The target is a putative restriction endonuclease domain-containing protein from Cyanobacteriota, possibly a single domain of it. The binder is a nanobody, numbered sequentially rather than by an antibody scheme.

Target sequence: MTITLAAPLNQIVLSPGSAMTVSGLTWQHYQLLLEELGDDRATRLTYSNGVLEIRMPSQLHEIINRLLSKIIFALAEELELESVDLGSTTWNREDLDQGIEPDSCFFIQNAHRVQGINPDIPSDLPPDLVVEVDIASASDRKLAIYQAPGVPELWVYGKGRVKILDLRGEQVTEAERSLAFPAIASEQLHAWIVLRERETDLMVVKTVRQFCKTLGQ

Starting nanobody: QVQLQESGGGLVQAGGSLRLSCAASGTILSEYITGWYRQAPGKEREFVATIYSSGYINYADSVKGRFTISRDNAKNTVYLQMNSLKPEDTAVYYCAVIKSLMRRRGEDYAYWGQGTQVTVSS

Computed backbone of the complex, before any changes:
Amino acid sequence: MTITLAAPLNQIVLSPGSAMTVSGLTWQHYQLLLEELGDDRATRLTYSNGVLEIRMPSQLHEIINRLLSKIIFALAEELELESVDLGSTTWNREDLDQGIEPDSCFFIQNAHRVQGINPDIPSDLPPDLVVEVDIASASDRKLAIYQAPGVPELWVYGKGRVKILDLRGEQVTEAERSLAFPAIASEQLHAWIVLRERETDLMVVKTVRQFCKTLGQ
Amino acid sequence: QVQLQESGGGLVQAGGSLRLSCAASGTILSEYITGWYRQAPGKEREFVATIYSSGYINYADSVKGRFTISRDNAKNTVYLQMNSLKPEDTAVYYCAVIKSLMRRRGEDYAYWGQGTQVTVSS
Repeated sequence: MTITLAAPLNQIVLSPGSAMTVSGLTWQHYQLLLEELGDDRATRLTYSNGVLEIRMPSQLHEIINRLLSKIIFALAEELELESVDLGSTTWNREDLDQGIEPDSCFFIQNAHRVQGINPDIPSDLPPDLVVEVDIASASDRKLAIYQAPGVPELWVYGKGRVKILDLRGEQVTEAERSLAFPAIASEQLHAWIVLRERETDLMVVKTVRQFCKTLGQ
Repeated sequence: QVQLQESGGGLVQAGGSLRLSCAASGTILSEYITGWYRQAPGKEREFVATIYSSGYINYADSVKGRFTISRDNAKNTVYLQMNSLKPEDTAVYYCAVIKSLMRRRGEDYAYWGQGTQVTVSS
């Protein structure tokens, strides 16, 4: 027996930290869902090859996502780089049947090509750095979606750890150092995340800045 | 202002060939993902082929092996060579310049040409 549920999208509620997967959707269905859901939501959508995931971030994942954004900003400032933070802006590739809303995305080395609050970003210019905080969703599907347009670097947080993934080759590899911030080791980034367990986000950011100042010595 | 002008459509018998051209002004095609889409009467517009600034190319499964996209950077023109045409290829073919992979809700994701009709008779 097959049961079909038909309900308005606003009647579907996801608990923090939960996700829903729907199969058999066309690209056109996905686009209609994006339009109906709008921009004023906490959920993140991922679409690939007929499969849509709708995910609601947990409170912890939002805390870590925002902390990583602040760390990235401090790193850019102290290391004399620019940073453009585009947050969870939707990324669509109709020709590859793929769409994704990252937890955060950034231009660092390419920030000069992306200016203003409504930037006209060239379609073959991917973010320099993407952050994914929900590890349960750091599946092969998401990795492929970021690799295809040429996103070079992904920071993935899960199970209390942050990893730096290098996406440039045919194989995804775990990197010891950030591409966007070559002076920063993955272990140092992890140490700052652990520090948040007992310090405020402001104190963690101050520690990041102090560390960067010691690199100039 | 971006303007895209398609040409090369027409009537052709099944098994025949056509070559579409799209000349662009107001943008540099080699800096964007560009390509071809098509829309048959009563159907949604569908993806046909794209070419990236790097030269990387994607095709819809329905046209792989029969269609070839190419770009002439000096002429700022993208082409679609269509071989072994079938009646189901009948559509208006649109040239597209993809504005951004990261777009806000409600924005059109591409600049579009006016279209050129391709009709494939049996």

The target's site includes a strand bearing W91, N92 and R93, the acidic helical residues E35, E94 and D95, and a loop containing S123 and D124. All structures and binding effects here are computed estimates, awaiting experimental confirmation. Every edit is in the binder, and each variant is compared with the parent sequence, the best design so far.

Is N58R with S100H and G106R something I'd regret ordering, binding-wise?

Prediction: Probably; binding gets much worse. In the parent, CDR2's N58 grazes target D95 and L96, while in CDR3, S100 hydrogen-bonds to the target's I121 backbone and the G106 backbone to target E35. The variant has no reliable pose. Larger side chains may crowd the interface, but no single edit can be blamed.

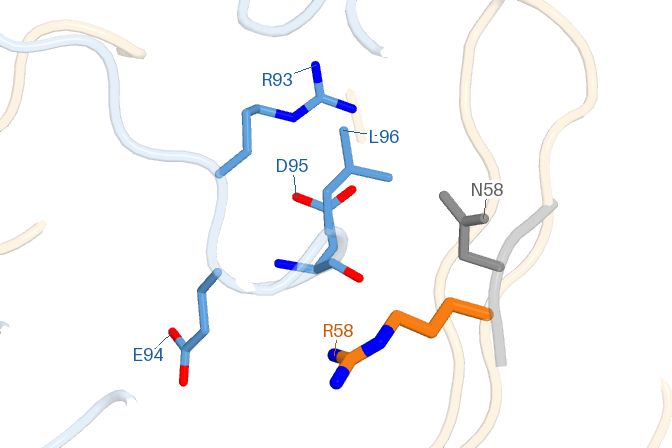
N58R near target R93, E94, D95 and L96, with the old side chain gray, the new one orange and target residues blue. Dashes in these pictures mark polar contacts in a single prediction; only those that persist from model to model count as bonds in the text.

Does I33T with S100M leave binding intact?

Prediction: No, it severely impairs binding. CDR1's I33 packs against target S123 and D124, and its backbone hydrogen-bonds to S123. Threonine offers less packing surface and methionine lacks serine's hydroxyl, either of which might explain why no convincing complex emerges.

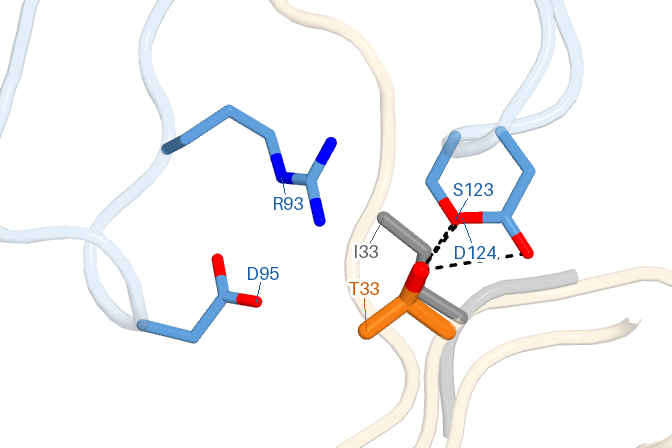
I33T near target R93, D95, S123 and D124.

For my report, what is the expected effect of Y52D with L101V on binding?

Prediction: Essentially none. CDR2's Y52 hydrogen-bonds to target R93 and D95; aspartate gives up those bonds and sits near the like charge of D124. In CDR3, valine keeps leucine's backbone bond to target N92 and its packing on W91 and R93. The contacts do not explain why losing tyrosine costs so little.

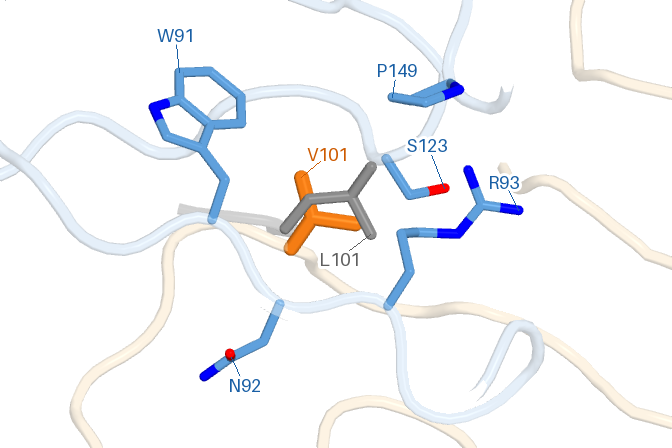
L101V near target W91, N92, R93 and S123.

I'm thinking about S100R. Worth it?

Prediction: Probably not; binding is expected to fall. Arginine replaces the serine bonded to the target's I121 backbone, and the pose becomes uncertain. A long side chain may not fit here in this arrangement.

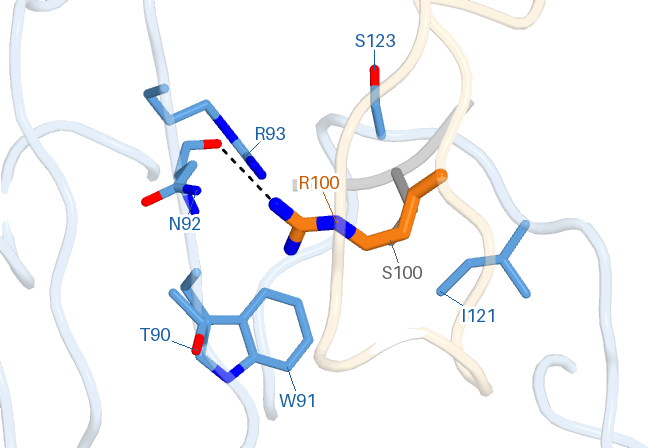
S100R near target W91, R93, I121 and S123.

Would I regret ordering I33P with M102F?

Prediction: Probably; binding drops sharply, with no dependable pose. Proline removes the backbone NH at position 33, possibly breaking the bond to target S123. Phenylalanine puts a rigid ring where CDR3's flexible M102 rests on target T89 and W91. Either could be responsible.

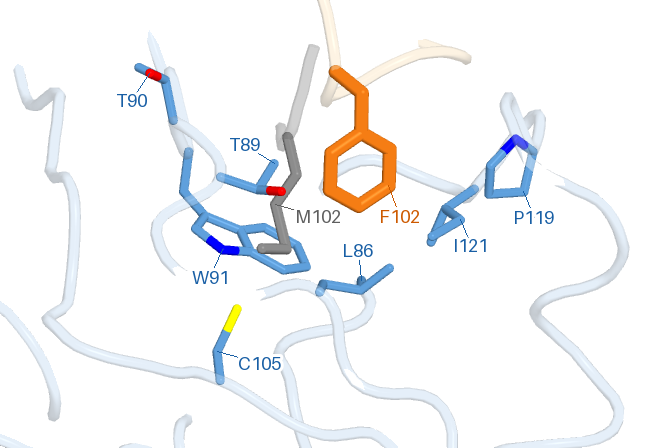
M102F near target L86, T89, T90 and W91.

Does R103Q leave binding intact?

Prediction: Yes, essentially untouched. CDR3's R103 holds target T90 backbone to backbone, so its charge may be dispensable. Glutamine only brushes T90, while binder E44 gains packing on target Q28 and binder Y52 on D95. The starting sequence remains the parent.

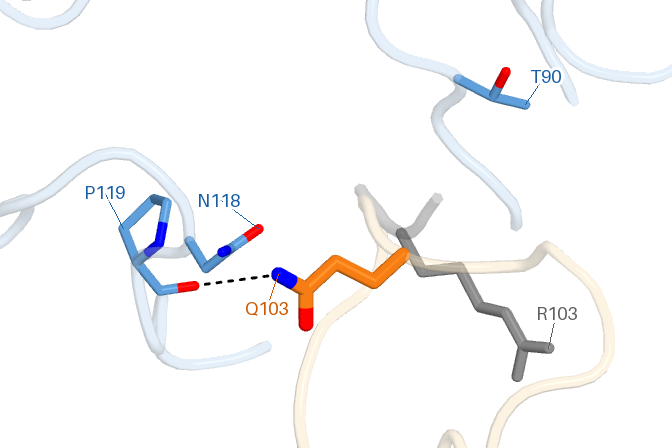
R103Q near target T90, N118 and P119.

In short, what should Y32L with Y52E and L101W do to binding?

Prediction: They are expected to diminish it greatly, leaving no credible pose. CDR1 loses the ring that packs on target P122, position 52 brings negative charge near D95 and D124, and tryptophan adds bulk beside W91 and R93. Aspartate was tolerated at 52, so charge alone is a doubtful explanation.

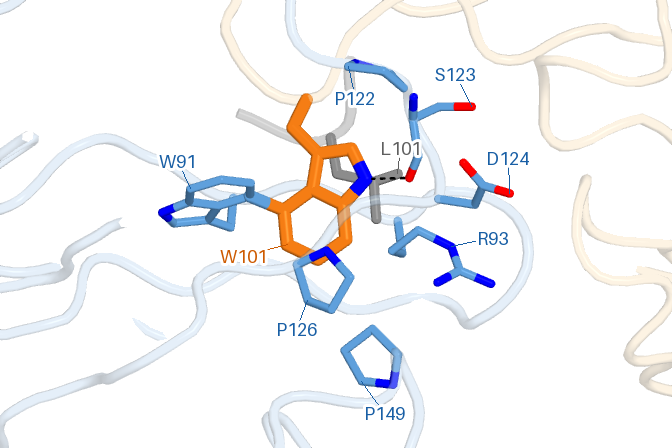
L101W near target W91, R93, S123 and D124.

How about L101I with R103Q? Worth it?

Prediction: Probably, yes; binding improves. Isoleucine keeps the backbone bond to target N92 and packs on R93 and S123, though no longer on W91. Glutamine holds the T90 backbone and adds a hydrogen bond to N92, which suits its amide. R103Q alone was neutral, so the gain may come from isoleucine or the pairing. Both edits enter the parent sequence.

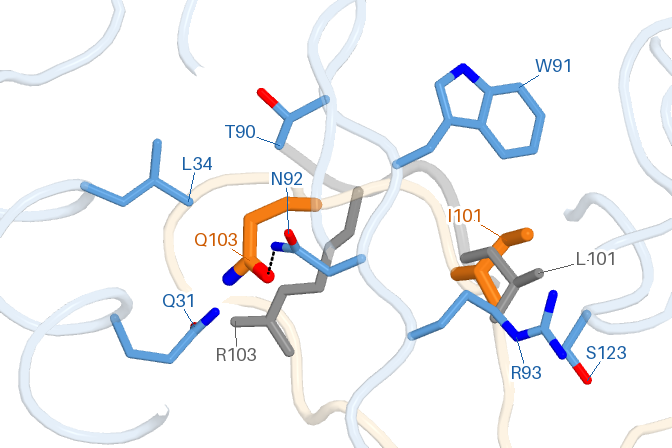
L101I and R103Q near target T90, W91, N92 and R93.

Is S53F with I98T and I101L an order I'd regret?

Prediction: No, binding improves greatly, and the pose shifts. CDR2's position 53 trades hydrogen bonds to target D124 for aromatic packing on D124 and P149. In CDR3, T98 hydrogen-bonds to target R93 where isoleucine lay against S123, and the restored L101 leaves the strand for target P126 and P149. Binder E31 takes over from I33 at S123 and D124. Covering nonpolar prolines plausibly helps, though the credit cannot be divided. All three edits carry forward.

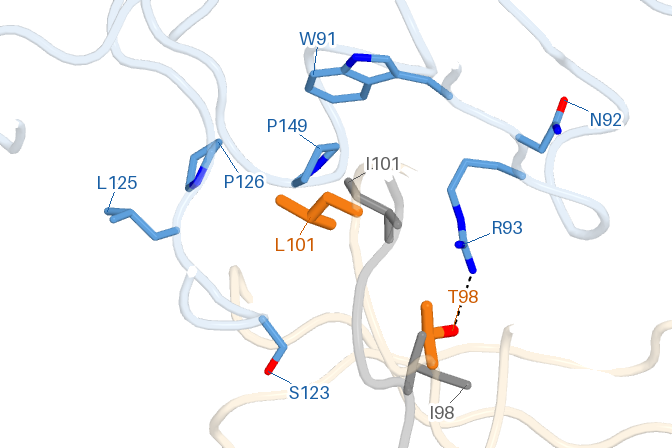
I101L and I98T near target R93, S123, P126 and P149.

Does K99L leave binding intact?

Prediction: No, it badly impairs binding, and no trustworthy pose remains. CDR3's K99 makes only glancing contact with target S123, so contacts do not explain the loss. Lysine may support the loop's shape.

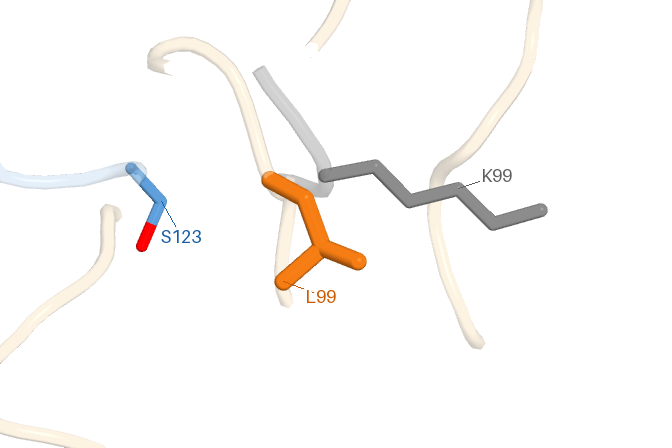
K99L beside target S123, overlaid on the parent's pose.

What effect on binding should I report for S100R in the current parent?

Prediction: It is expected to enhance binding. S100 now has no steady partner, and arginine forms a salt bridge with target D120, although binder Q103 loses its bond to the N92 backbone. The same edit hurt earlier; the shifted pose apparently frees this position to reach the acid. R100 joins the parent sequence.

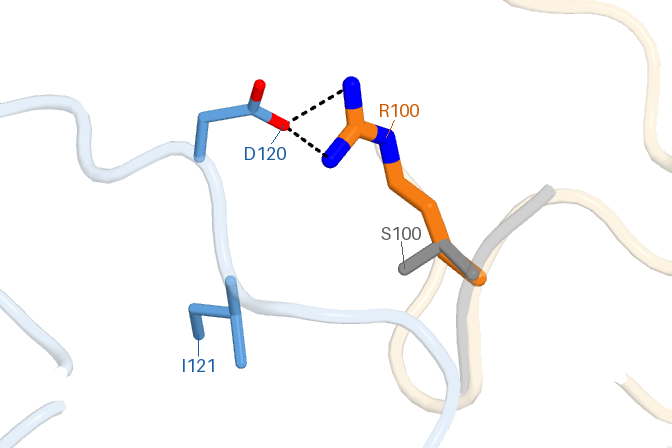
S100R near target D120 and I121.

I'm considering Y52R. Worth it?

Prediction: Probably not; binding falls steeply. Y52 now packs on target D95, A148 and P149 while hydrogen-bonding to R93 and D95. With arginine, the model finds no reliable arrangement. It could pair with D95, but may be repelled by R93 and fill the space less well than a ring.

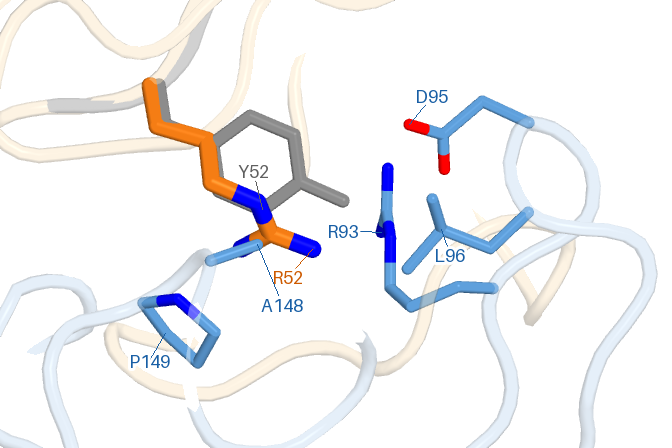
Y52R near target R93, D95, A148 and P149, overlaid on the parent's pose.

Would I regret ordering Y56K with L101M?

Prediction: Probably; binding gets far worse, and the pose is unresolved. CDR2's Y56 covers target L96 and A148, a nonpolar patch that seems ill suited to lysine. Methionine stays hydrophobic but may fit P126 and P149 less snugly than branched leucine. Their effects cannot be separated.

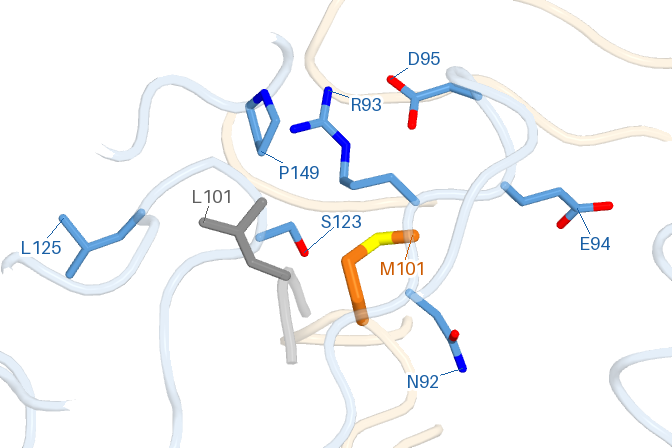
L101M near target R93, S123, L125 and P149.

Does T50V with S54R and R104I leave binding intact?

Prediction: No, binding suffers heavily, without a convincing pose. In CDR2, T50 hydrogen-bonds to target D95 and S54 to the A148 backbone. CDR3's R104 bonds to target N118 and the P119 backbone. Valine and isoleucine cannot make these side-chain bonds, and arginine may be too large at 54.

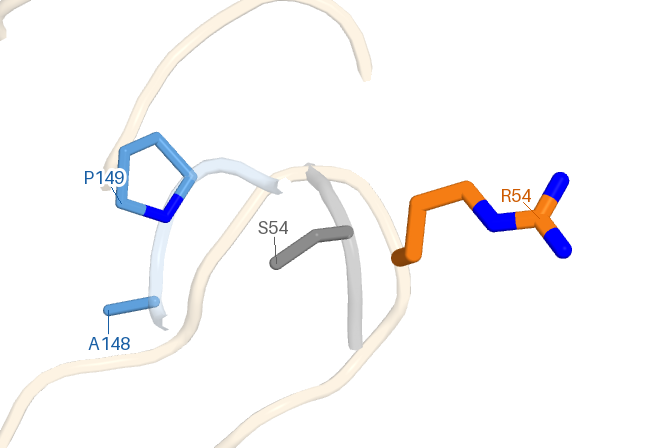
S54R near target A148 and P149, overlaid on the parent's pose.

Briefly, what is the expected effect of Y52T with R100S and M102F?

Prediction: Much weaker binding, with no settled pose. The edits remove the ring at 52 and the salt bridge to target D120, and replace a methionine nestled among target L86, T89, W91 and P127. Serine served at 100 in the previous parent, so the other edits probably contribute.

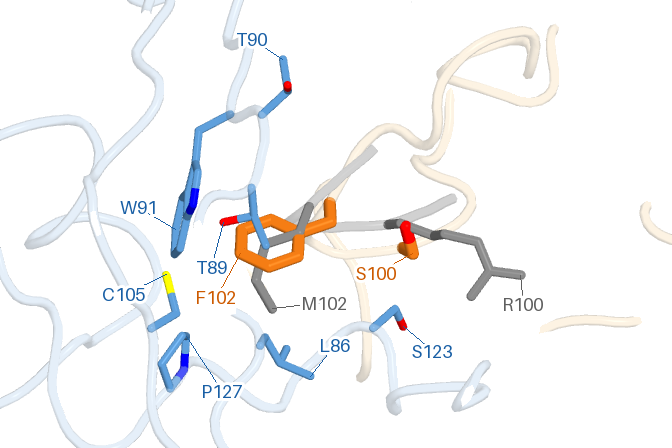
M102F and R100S near target L86, T89, W91 and P127, overlaid on the parent's pose.

What about Y56E with L101F? Worth it?

Prediction: Probably not; a large loss is expected, and the pose is uncertain. Glutamate puts charge where tyrosine covers target L96 and A148, while phenylalanine may crowd leucine's place against P126 and P149. Either could account for it.

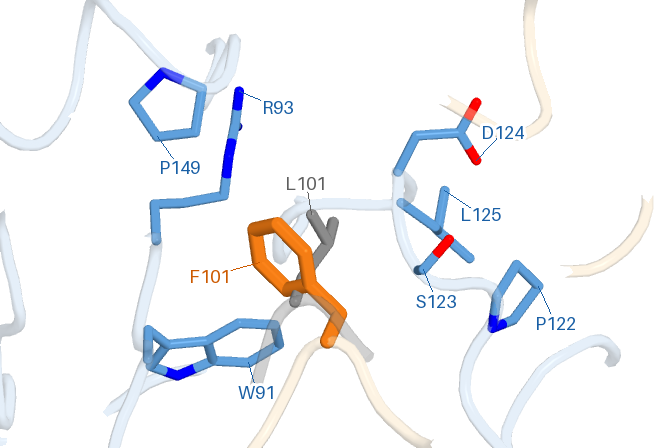
L101F near target W91, R93, L125 and P149.

Is R100H with M102Y something I'd regret ordering?

Prediction: Probably; binding gets much worse. Histidine loses the D120 salt bridge and only skims target R93. Tyrosine keeps W91 but leaves L86, T89 and P127 for R93, I145 and P149, bonding to the I145 backbone. Binder Q103 loses its bonds to target T90 and N92, suggesting that CDR3 is displaced from the strand.

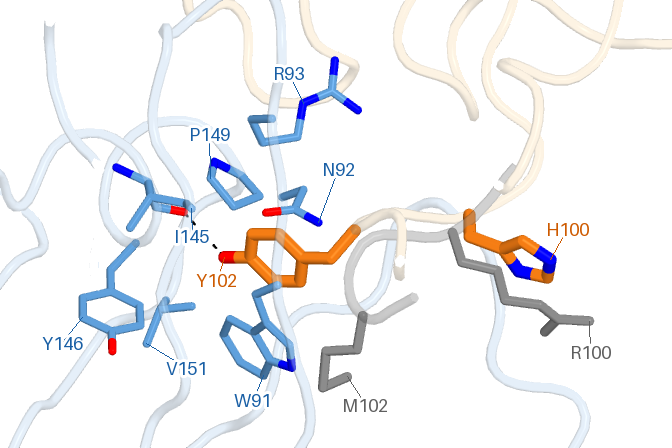
M102Y and R100H near target W91, R93, I145 and P149.

The best design overall carries S53F, I98T, S100R and R103Q, with leucine back at 101. It has a confidently modelled interface and is predicted to bind far better than the start.

Final nanobody: QVQLQESGGGLVQAGGSLRLSCAASGTILSEYITGWYRQAPGKEREFVATIYFSGYINYADSVKGRFTISRDNAKNTVYLQMNSLKPEDTAVYYCAVTKRLMQRRGEDYAYWGQGTQVTVSS

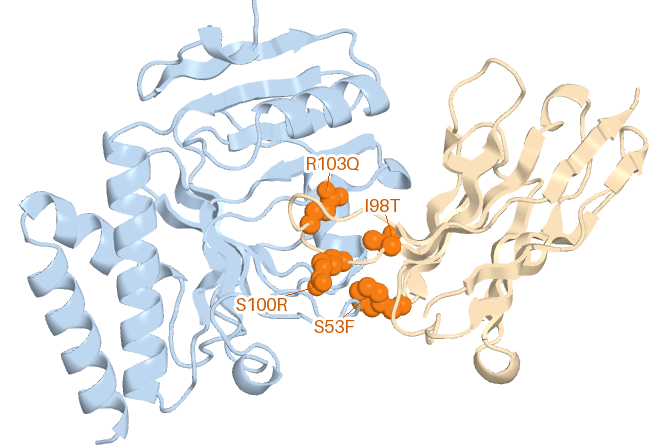
The final complex, with the target pale blue, the binder pale orange and side chains that differ from the start as orange spheres.

The predictions favor a binder that covers the target's nonpolar patches and supplies polar partners around them. Binder F53 and L101 meet target P149, Y56 covers L96 and A148, and flexible M102 fits among L86, T89, W91 and P127. Y52 offers both a ring and a hydroxyl at target R93 and D95. Small hydroxyl side chains at binder 50, 54 and 98 bond to target D95, A148 and R93 respectively. Q103's amide suits target N92, R104 reaches N118 and P119, and R100 pairs with D120, a benefit seen only after the pose shifts.

In that pose, the predictions argue against arginine at 52 and leucine at 99. They also disfavor charge at 56, aromatic rings at 101 or 102, and stripping the polar groups from 50 and 104, though that evidence comes only from combined edits.